Mutations of a nanobody against a clostridial thioredoxin

The surface covered by the nanobody consisted of a helix, the neighboring strands and a short loop, where aliphatic and aromatic side chains lay among charged ones. It belonged to a Clostridium protein annotated as a thiol-disulfide isomerase and thioredoxin, possibly to a single domain of it.

Target sequence: MVKLNSLQEIEEYIKSNDISFLYFGNETCGVCTALLPKIIEILKRYPNIKMAYIEIDDVKLAMERYSIFTIPVILLYVEGKETIREARFISVNDVEEKLKRISTIYK

Starting nanobody sequence: QVQLVESGGGLVQAGGSLRLSCAASGFTIEDAIMAWYRQAPGKEREWVAAILVEGRATKYADSVKGRFTISRDNAKNTVYLQMNSLKPEDTAVYYCYVLDSNDYWGQGTQVTVSA

This is the structural model for those sequences.
């Protein structure tokens, strides 16, 4: 699992990949730590979607830059543009259905 | 509230052409991935074409490349599918779809291609 540690790393990751899946959380957030393993398992099935983890307390400038006001937040970028934003009551099934559809387009 | 309304389906002979339209409301299409899917009787819904954010790139299923063209008119908030050289195997209900956090589908429009 790739971890990004700065705004520059996040911006470069988005720019260098067709599809970027960004997981914003922290290690002390119980919801974040419960959800993350499920997300990692799903993304194994979609290798054209490039996942990265951001520890938000290590990259606090990302809160303003990406409008992260709660955690966990999932952002999906397609060709440099924010396409999906999931926060609060994140459904693993809904996330996977969307990943399947985007993965099909980018086969 | 998001709404997608397809139109332009109908009956056409093989080798003919149709143009499908998808009028969108409740969001701006240039901020979204817009796609066409189709479902033939007894088959799973399959992806046909997509137009990416801001119309930068278009993608096509192998079965329609060179025959179908997806496009959009941002002023009309409308996505099009130009279907040329139609074949009987193109017979299906065609659905407009937006990939975003809420996943919206249109109601579908029937395309029937006779031999």
């Amino acid at each position: 699992m790739v971890k990004l540690n700065s705004l520059q790393e996040i911006e470069e990751y988005i720019k260098s990949n067709d599809i970027s899946f960004l997981y914003f959380g922290n290690e002390t957030c119980g919801v974040c730590t419960a959800l993350l393993p499920k997300i990692i398992e799903i993304l194994k099935r979609y290798p054209n979607i490039k996942m990265a983890y951001i520890e938000i307390d290590d990259v606090k400038l990302a809160m303003e830059r990406y409008s992260i006001f709660t955690i966990p937040v999932i952002l999906l970028y397609v060709e440099g543009k924010e396409t999906i934003r999931e926060a609060r009551f994140i459904s693993v099934n809904d996330v996977e259905e969307k990943l399947k559809r985007i993965s099909t387009i980018y086969k | 509230q998001v709404q997608l309304v397809e139109s332009g389906g109908g009956l056409v002979q093989a080798g003919g052409s149709l143009r499908l339209s998808c009028a969108a409301s409740g969001f701006t299409i240039e901020d979204a991935i817009m796609a066409w899917y189709r479902q033939a009787p007894g088959k799973e819904r399959e992806w046909v074409a997509a137009i990416l954010v801001e119309g930068r790139a278009t993608k096509y299923a192998d079965s329609v490349k060179g025959r179908f063209t997806i496009s959009r008119d941002n002023a009309k908030n409308t996505v099009y599918l130009q279907m040329n050289s139609l074949k009987p195997e193109d017979t299906a209900v065609y659905y407009c779809y937006v990939l975003d956090s809420n996943d919206y589908w249109g109601q579908g429009t029937q395309v029937t291609v006779s031999a």

All structures and outcomes described here were predicted by computation, and none was tested experimentally. Residues were numbered sequentially along each chain, without an antibody numbering scheme. Mutations always refer to the binder, and each variant was compared with its parent, the best design up to that point.

In the starting model, binder CDR1 and CDR2 met target V78, E79, K81, I105 and Y106. CDR3 reached target T83, R85, K98, R101 and I102, while framework W47 and W105 rested against the target helix.

The first variant combined I33N, Y97D and S101G and was computed to be highly unfavorable. In the parent, binder I33 packed against target V78, Y97 lay against target R101 and hydrogen-bonded to it, and S101 bonded to target R85 and K98. The variant could not be placed reliably on the target, so the responsible mutation remained unknown.

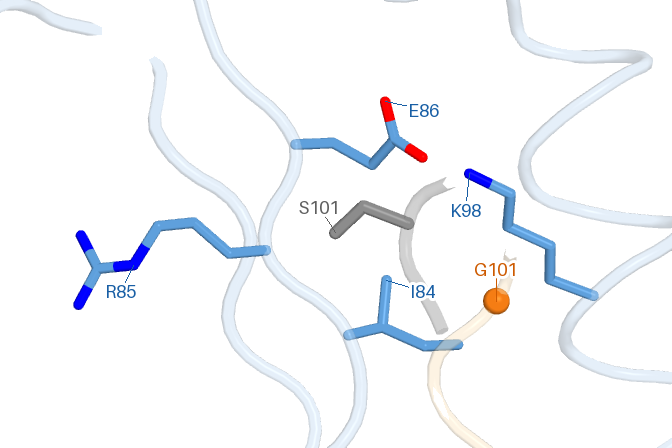
Binder S101G near target I84, R85 and K98, with the old side chain in gray, the new one in orange and target residues in blue. Throughout, dashed lines are the polar contacts of just the one model drawn; only those that persist from model to model count as bonds in the text.

V53I with D103E was inferior by the score. Both residues kept their partners: binder I53 touched target K81, and E103 retained the salt bridge to target R101. Elsewhere, binder D100 replaced D31 in a salt bridge with target K81, and binder K59 left target I105 and Y106. These rearrangements may have mattered more than the added methylene groups themselves.

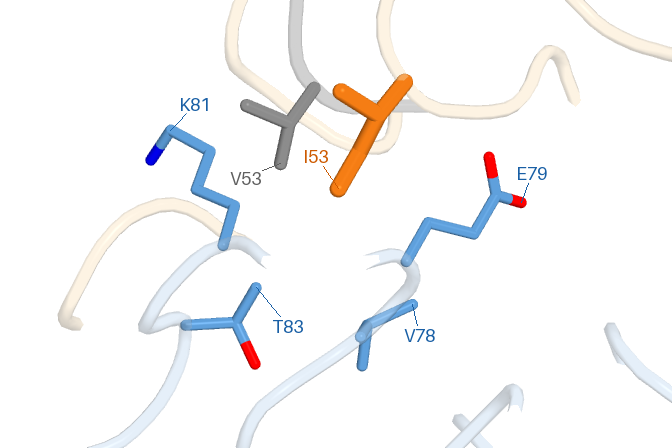
Binder V53I beside target V78, E79 and K81.

The pair L52I and L99V was expected to reduce affinity. Binder I52 still met target E79 and Y106, and V99 still met target T83 and I102. The contacts gave no clear explanation, although β-branched side chains may have fitted less closely than leucine.

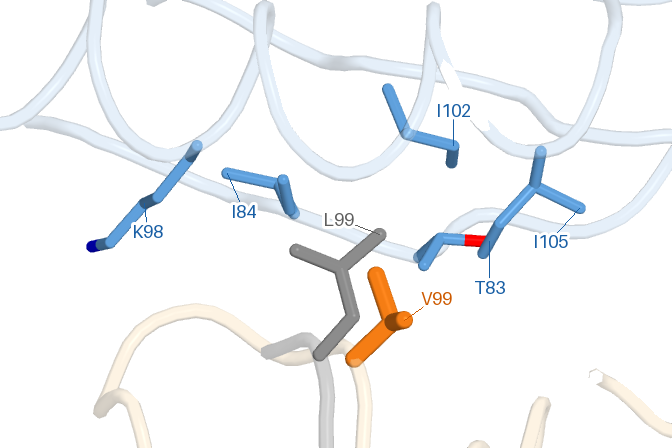
Binder L99V among target T83, I102 and I105.

D100L and N102R, both in CDR3, were predicted to be severely damaging. The original residues had only grazed the target, both near its K98. No dependable binding mode emerged for the variant, leaving open whether the loop shape or its more positive charge was at fault.

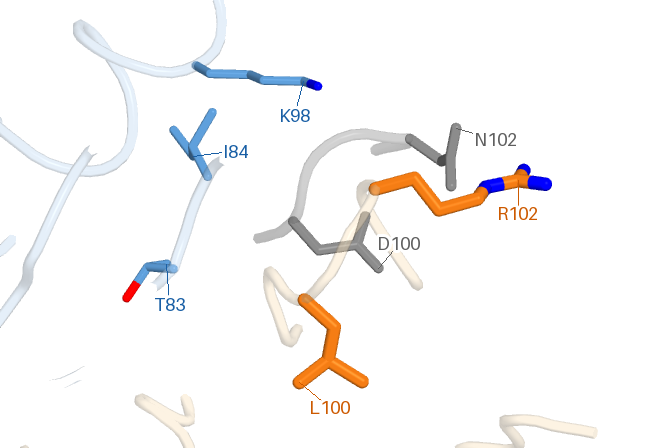
Binder D100L and N102R near target T83, I84 and K98.

R56D, Y97F and N102R together were computed to be favorable, and this variant became the parent. Binder F97 gave up the tyrosine's hydrogen bond but stayed against target R101, suggesting that the ring was sufficient there. Position 56 had no stable contact before or after, and binder R102 only brushed target R101. Binder L99 shifted from target T83 toward I105, and D31 lost its salt bridge. No single mutation could be credited, but N102R was evidently acceptable in this setting.

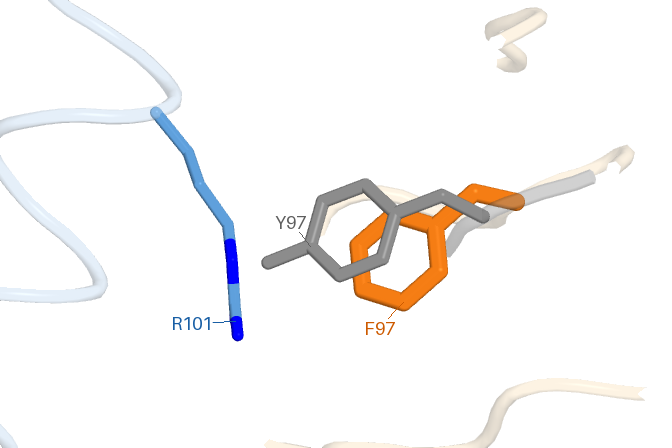
Binder Y97F against target R101.

The combination of D31G, V53I and E54K was expected to enhance affinity, and all three were carried forward. Binder D31 and E54 had been marginal contacts. Now the G31 backbone hydrogen-bonded to target K81, I53 packed against both target E79 and K81, and K54 lay against target E79 and bonded to it through its backbone. Removing an acid next to target E79 plausibly helped the loop settle, though no salt bridge formed.

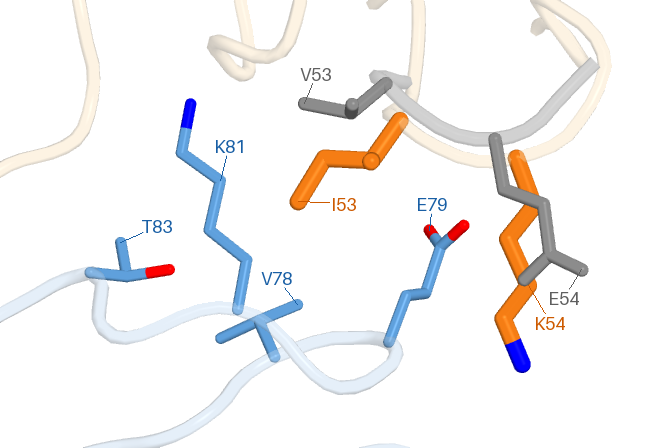
Binder V53I and E54K beside target E79 and K81.

D100A with D103E proved far inferior by the score. Binder A100, like the aspartate, hardly engaged the target. E103 kept the salt bridge to target R101 and exchanged proximity to the like-charged target E97 for packing on K98. However, binder K59 and L99 both left target I105, and S101 lost its bond to the target R85 backbone, which suggested a costly shift in the binding mode.

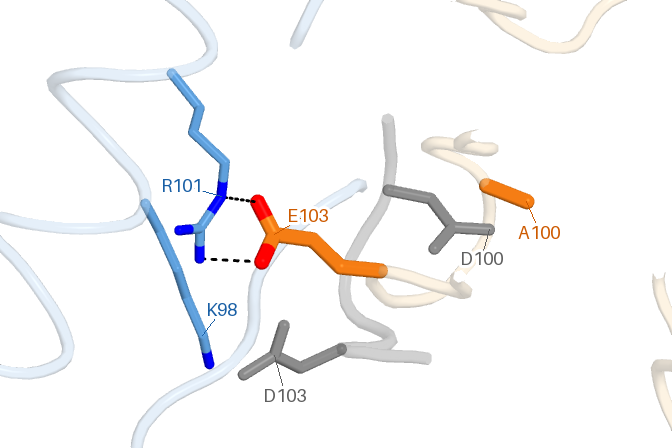
Binder D103E and D100A with target K98 and R101, the old binder superimposed on the new pose.

I33L with D103E was predicted to be tolerated, with essentially no change, and the parent was retained. Binder L33 packed on target Y106, whereas isoleucine had met V78. E103 again kept its salt bridge, and the same contacts with target I105 and R85 disappeared. The leucine, or new contacts between binder Y37 and target R101, may have offset those losses.

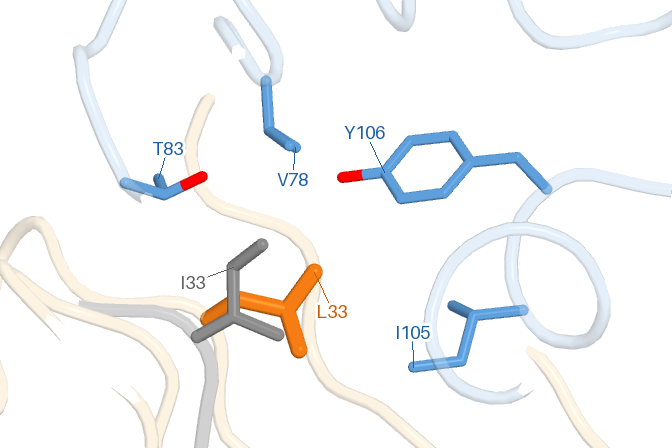
Binder I33L among target V78, I105 and Y106.

A32V, D100E and S101I were expected to reduce affinity sharply. Binder V32 remained peripheral, and E100 gained a salt bridge to target K81. Binder I101 made no lasting contact, whereas serine had bonded to the target R85 backbone through its hydroxyl and to target K98 through its own backbone. The new ion pair apparently did not compensate.

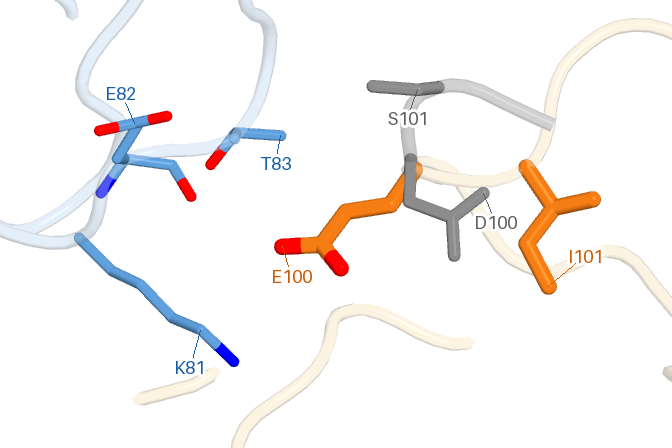
Binder S101I and D100E near target K81, E82 and T83, the old binder superimposed on the new pose.

A variant carrying M34L, D100A and D103E was computed to be unfavorable. Position 34 stayed out of the interface, A100 barely reached it, and E103 still paired with target R101. Binder K59 gained hydrogen bonds to the target backbone, but K59 and L99 no longer packed on target I105, and F97 left target R101. Why the penalty was milder than without M34L was unclear.

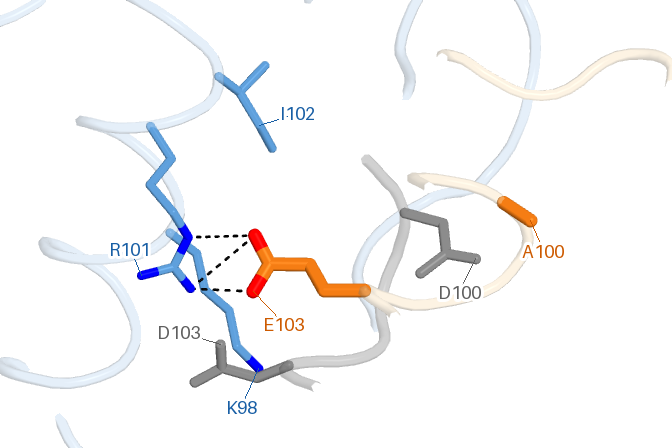
Binder D103E and D100A with target K98, R101 and I102, the old binder superimposed on the new pose.

G31K, L52T and L99Y were predicted to be very damaging. Binder K31 lost the glycine's backbone bond to target K81 and brought a positive charge near that lysine. The smaller T52 touched target E79 in place of Y106, and binder I53 withdrew from E79. Since Y99 kept the leucine's partners, the visible losses lay in CDR1 and CDR2, although the tyrosine could not be cleared.

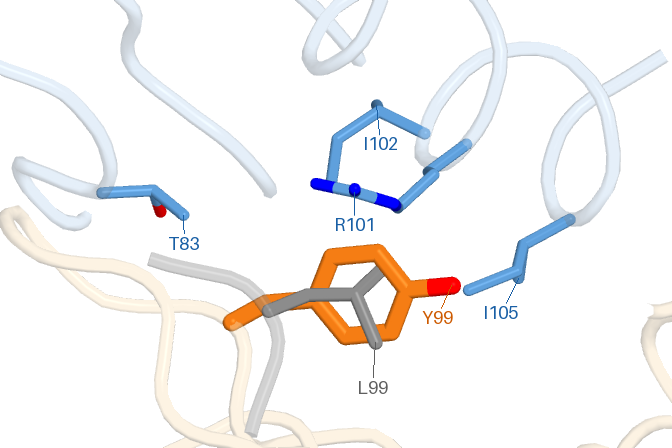
Binder L99Y among target R101, I102 and I105.

By the score, the variant with G31H, L52Q and I53N was inferior. Binder Q52 hydrogen-bonded to target E79 but left Y106. H31 and N53 only skimmed target K81, and binder K54 lost its hold on target E79. Polar side chains seemed a poor substitute for aliphatic packing in CDR2.

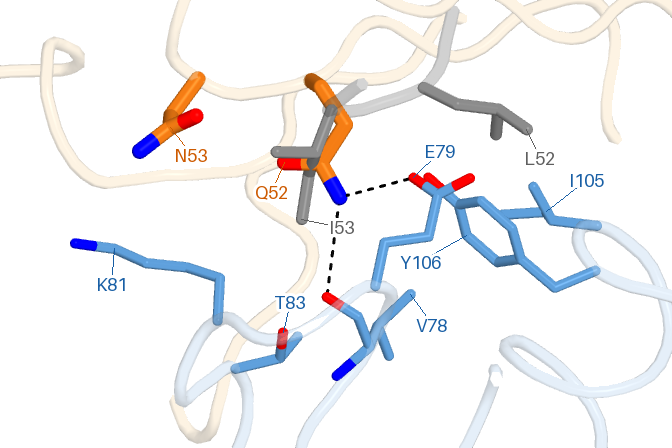
Binder L52Q and I53N near target E79, K81 and Y106.

The set A32Q, L99E and S101M was computed to be strongly unfavorable. Binder Q32, like alanine, scarcely touched target K81. E99 formed a salt bridge with target R101 but placed a carboxylate against target I102 and I105, where shedding water was probably costly. Binder M101 also lost the serine's hydrogen bonds.

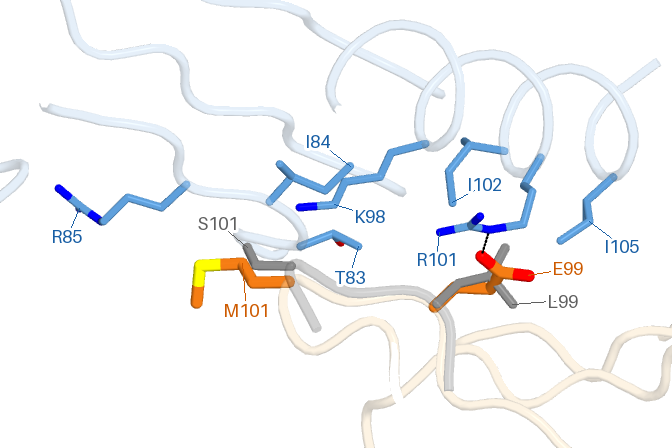
Binder L99E and S101M near target R85, R101, I102 and I105.

With D100L, S101R and D103E, affinity was expected to fall steeply. Binder L100 stayed marginal, and E103 kept its salt bridge. The new binder arginine paired with target E82, but it approached the positive target R85 and lacked the serine's bonds. Binder K59 and L99 again left target I105.

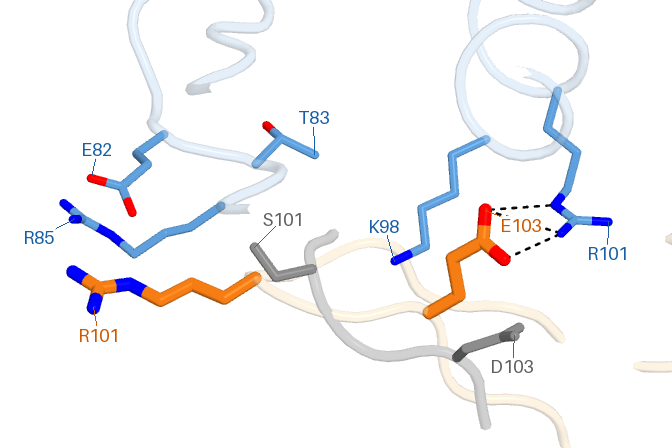
Binder S101R and D103E near target E82, R85 and R101, the old binder superimposed on the new pose.

D100A with S101H was likewise far inferior by the score. Binder A100 made little contact, while H101 preserved the bonds to target R85 and K98, added a backbone bond to target T83 and packed on target I84 and R85. Those gains coincided with binder K59 and L99 leaving target I105. Hydrogen bonds at position 101 were thus not enough, at least without D100.

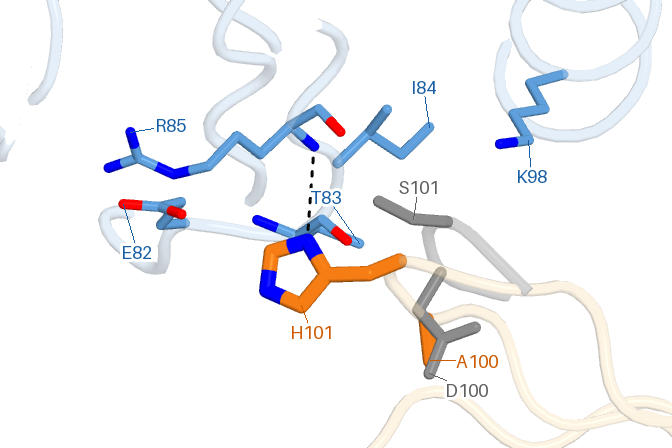
Binder S101H and D100A along target T83, I84, R85 and K98.

E30W, I33V and S101A were predicted to be heavily damaging. Binder W30 lost the glutamate's slight contact with target K81, and the shorter V33 barely reached target V78. A101 kept the backbone bond to target K98 and gained one to T83, but had no hydroxyl for target R85. Packing by binder K59 and L99 on target I105 was also lost.

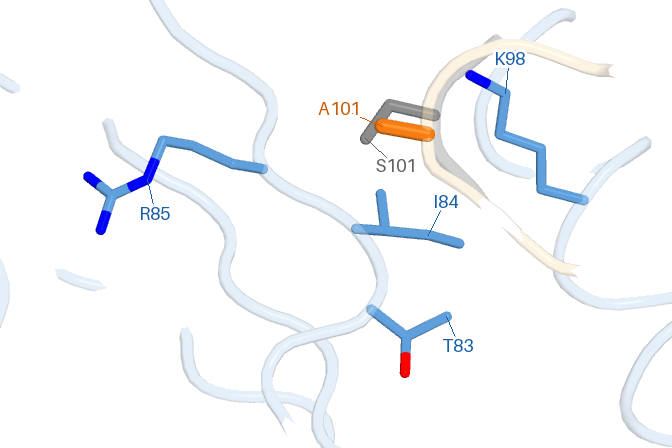
Binder S101A near target T83, R85 and K98.

For K54S with S101G, the computed outcome was markedly unfavorable. Binder S54 retained the backbone bond to target E79 without the lysine's packing. G101 traded the serine's bonds for a backbone bond to target T83, and binder L99 moved from target I105 toward T83 and I84. CDR3 appeared to have slipped toward the strand.

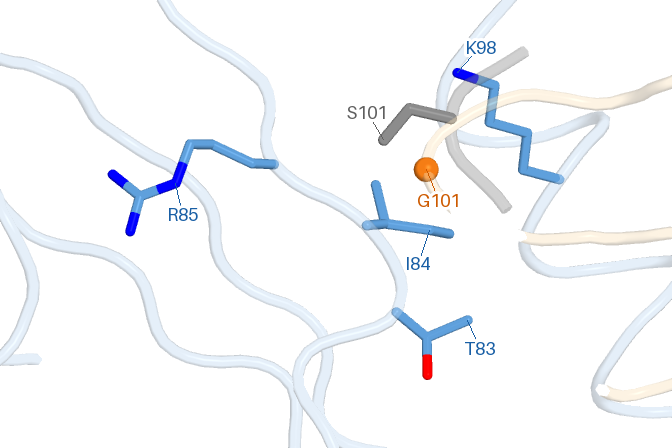
Binder S101G beside target T83, I84, R85 and K98.

I33L, L99F and S101R together were expected to reduce affinity. Binder L33 again turned to target Y106, and F99 kept the leucine's contacts with target R101, I102 and I105. The arginine at binder position 101 made only a backbone bond to target T83. Loss of the serine was a plausible cause, though the bulkier phenylalanine may have contributed.

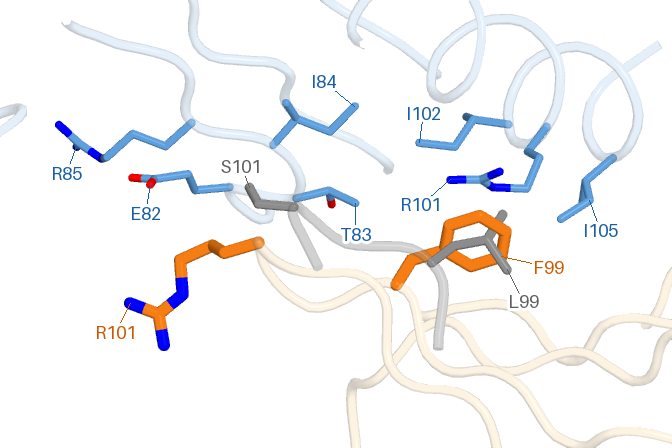
Binder L99F and S101R near target T83, R101, I102 and I105.

A32Q with I33L was predicted to be advantageous and was adopted. Binder Q32 hydrogen-bonded to target K81, which alanine had barely touched, and L33 moved from target V78 to Y106. Both mutations had appeared in variants that did not improve, but here CDR3 was unchanged and kept its contacts. Their separate contributions were not resolved.

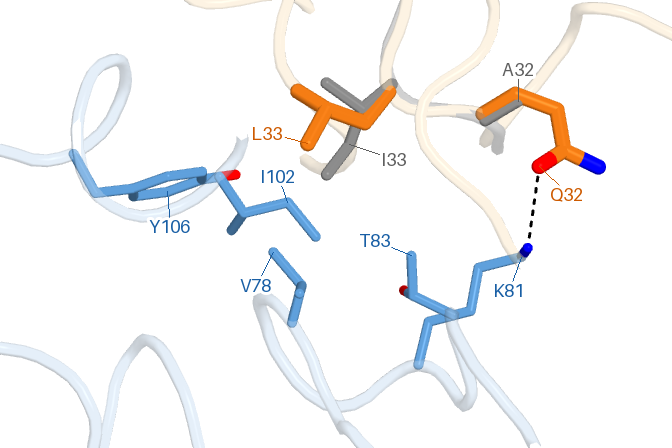
Binder I33L and A32Q near target V78, K81 and Y106.

This variant was the best overall, with a confidently modeled interface, and was far superior to the start by the score. It carried D31G, A32Q, I33L, V53I, E54K, R56D, Y97F and N102R.

Final nanobody sequence: QVQLVESGGGLVQAGGSLRLSCAASGFTIEGQLMAWYRQAPGKEREWVAAILIKGDATKYADSVKGRFTISRDNAKNTVYLQMNSLKPEDTAVYYCFVLDSRDYWGQGTQVTVSA

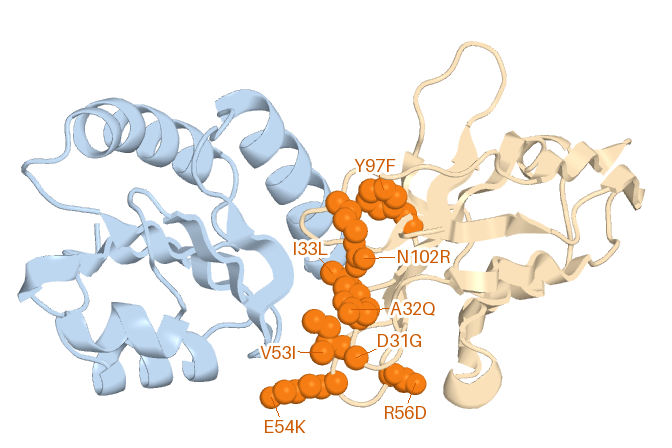
The final complex, with the target in pale blue, the binder in pale orange and side chains that differ from the start as orange spheres.

The predictions favored nonpolar coverage of the target helix: binder L99 on target I102 and I105, W47, A50 and K59 also on I105, and L33 and L52 on Y106. Target R101 was suited by an aromatic ring at binder 97 and an acid at 103, where glutamate offered no evident advantage over aspartate. At target E79 and K81, the favored arrangement was an aliphatic residue at binder 53, lysine at 54 and glutamine at 32, with glycine at 31.

The predictions also favored keeping binder S101, bonded to target R85 and K98, and its neighbor D100 despite its slight contact. Every variant that replaced either residue, or L52 or L99, fared worse, although always with other mutations present. The changes to avoid were therefore polar or charged groups in the aliphatic patches, and CDR3 substitutions that gained a salt bridge or strand contact while giving up the serine's bonds or the packing on target I105.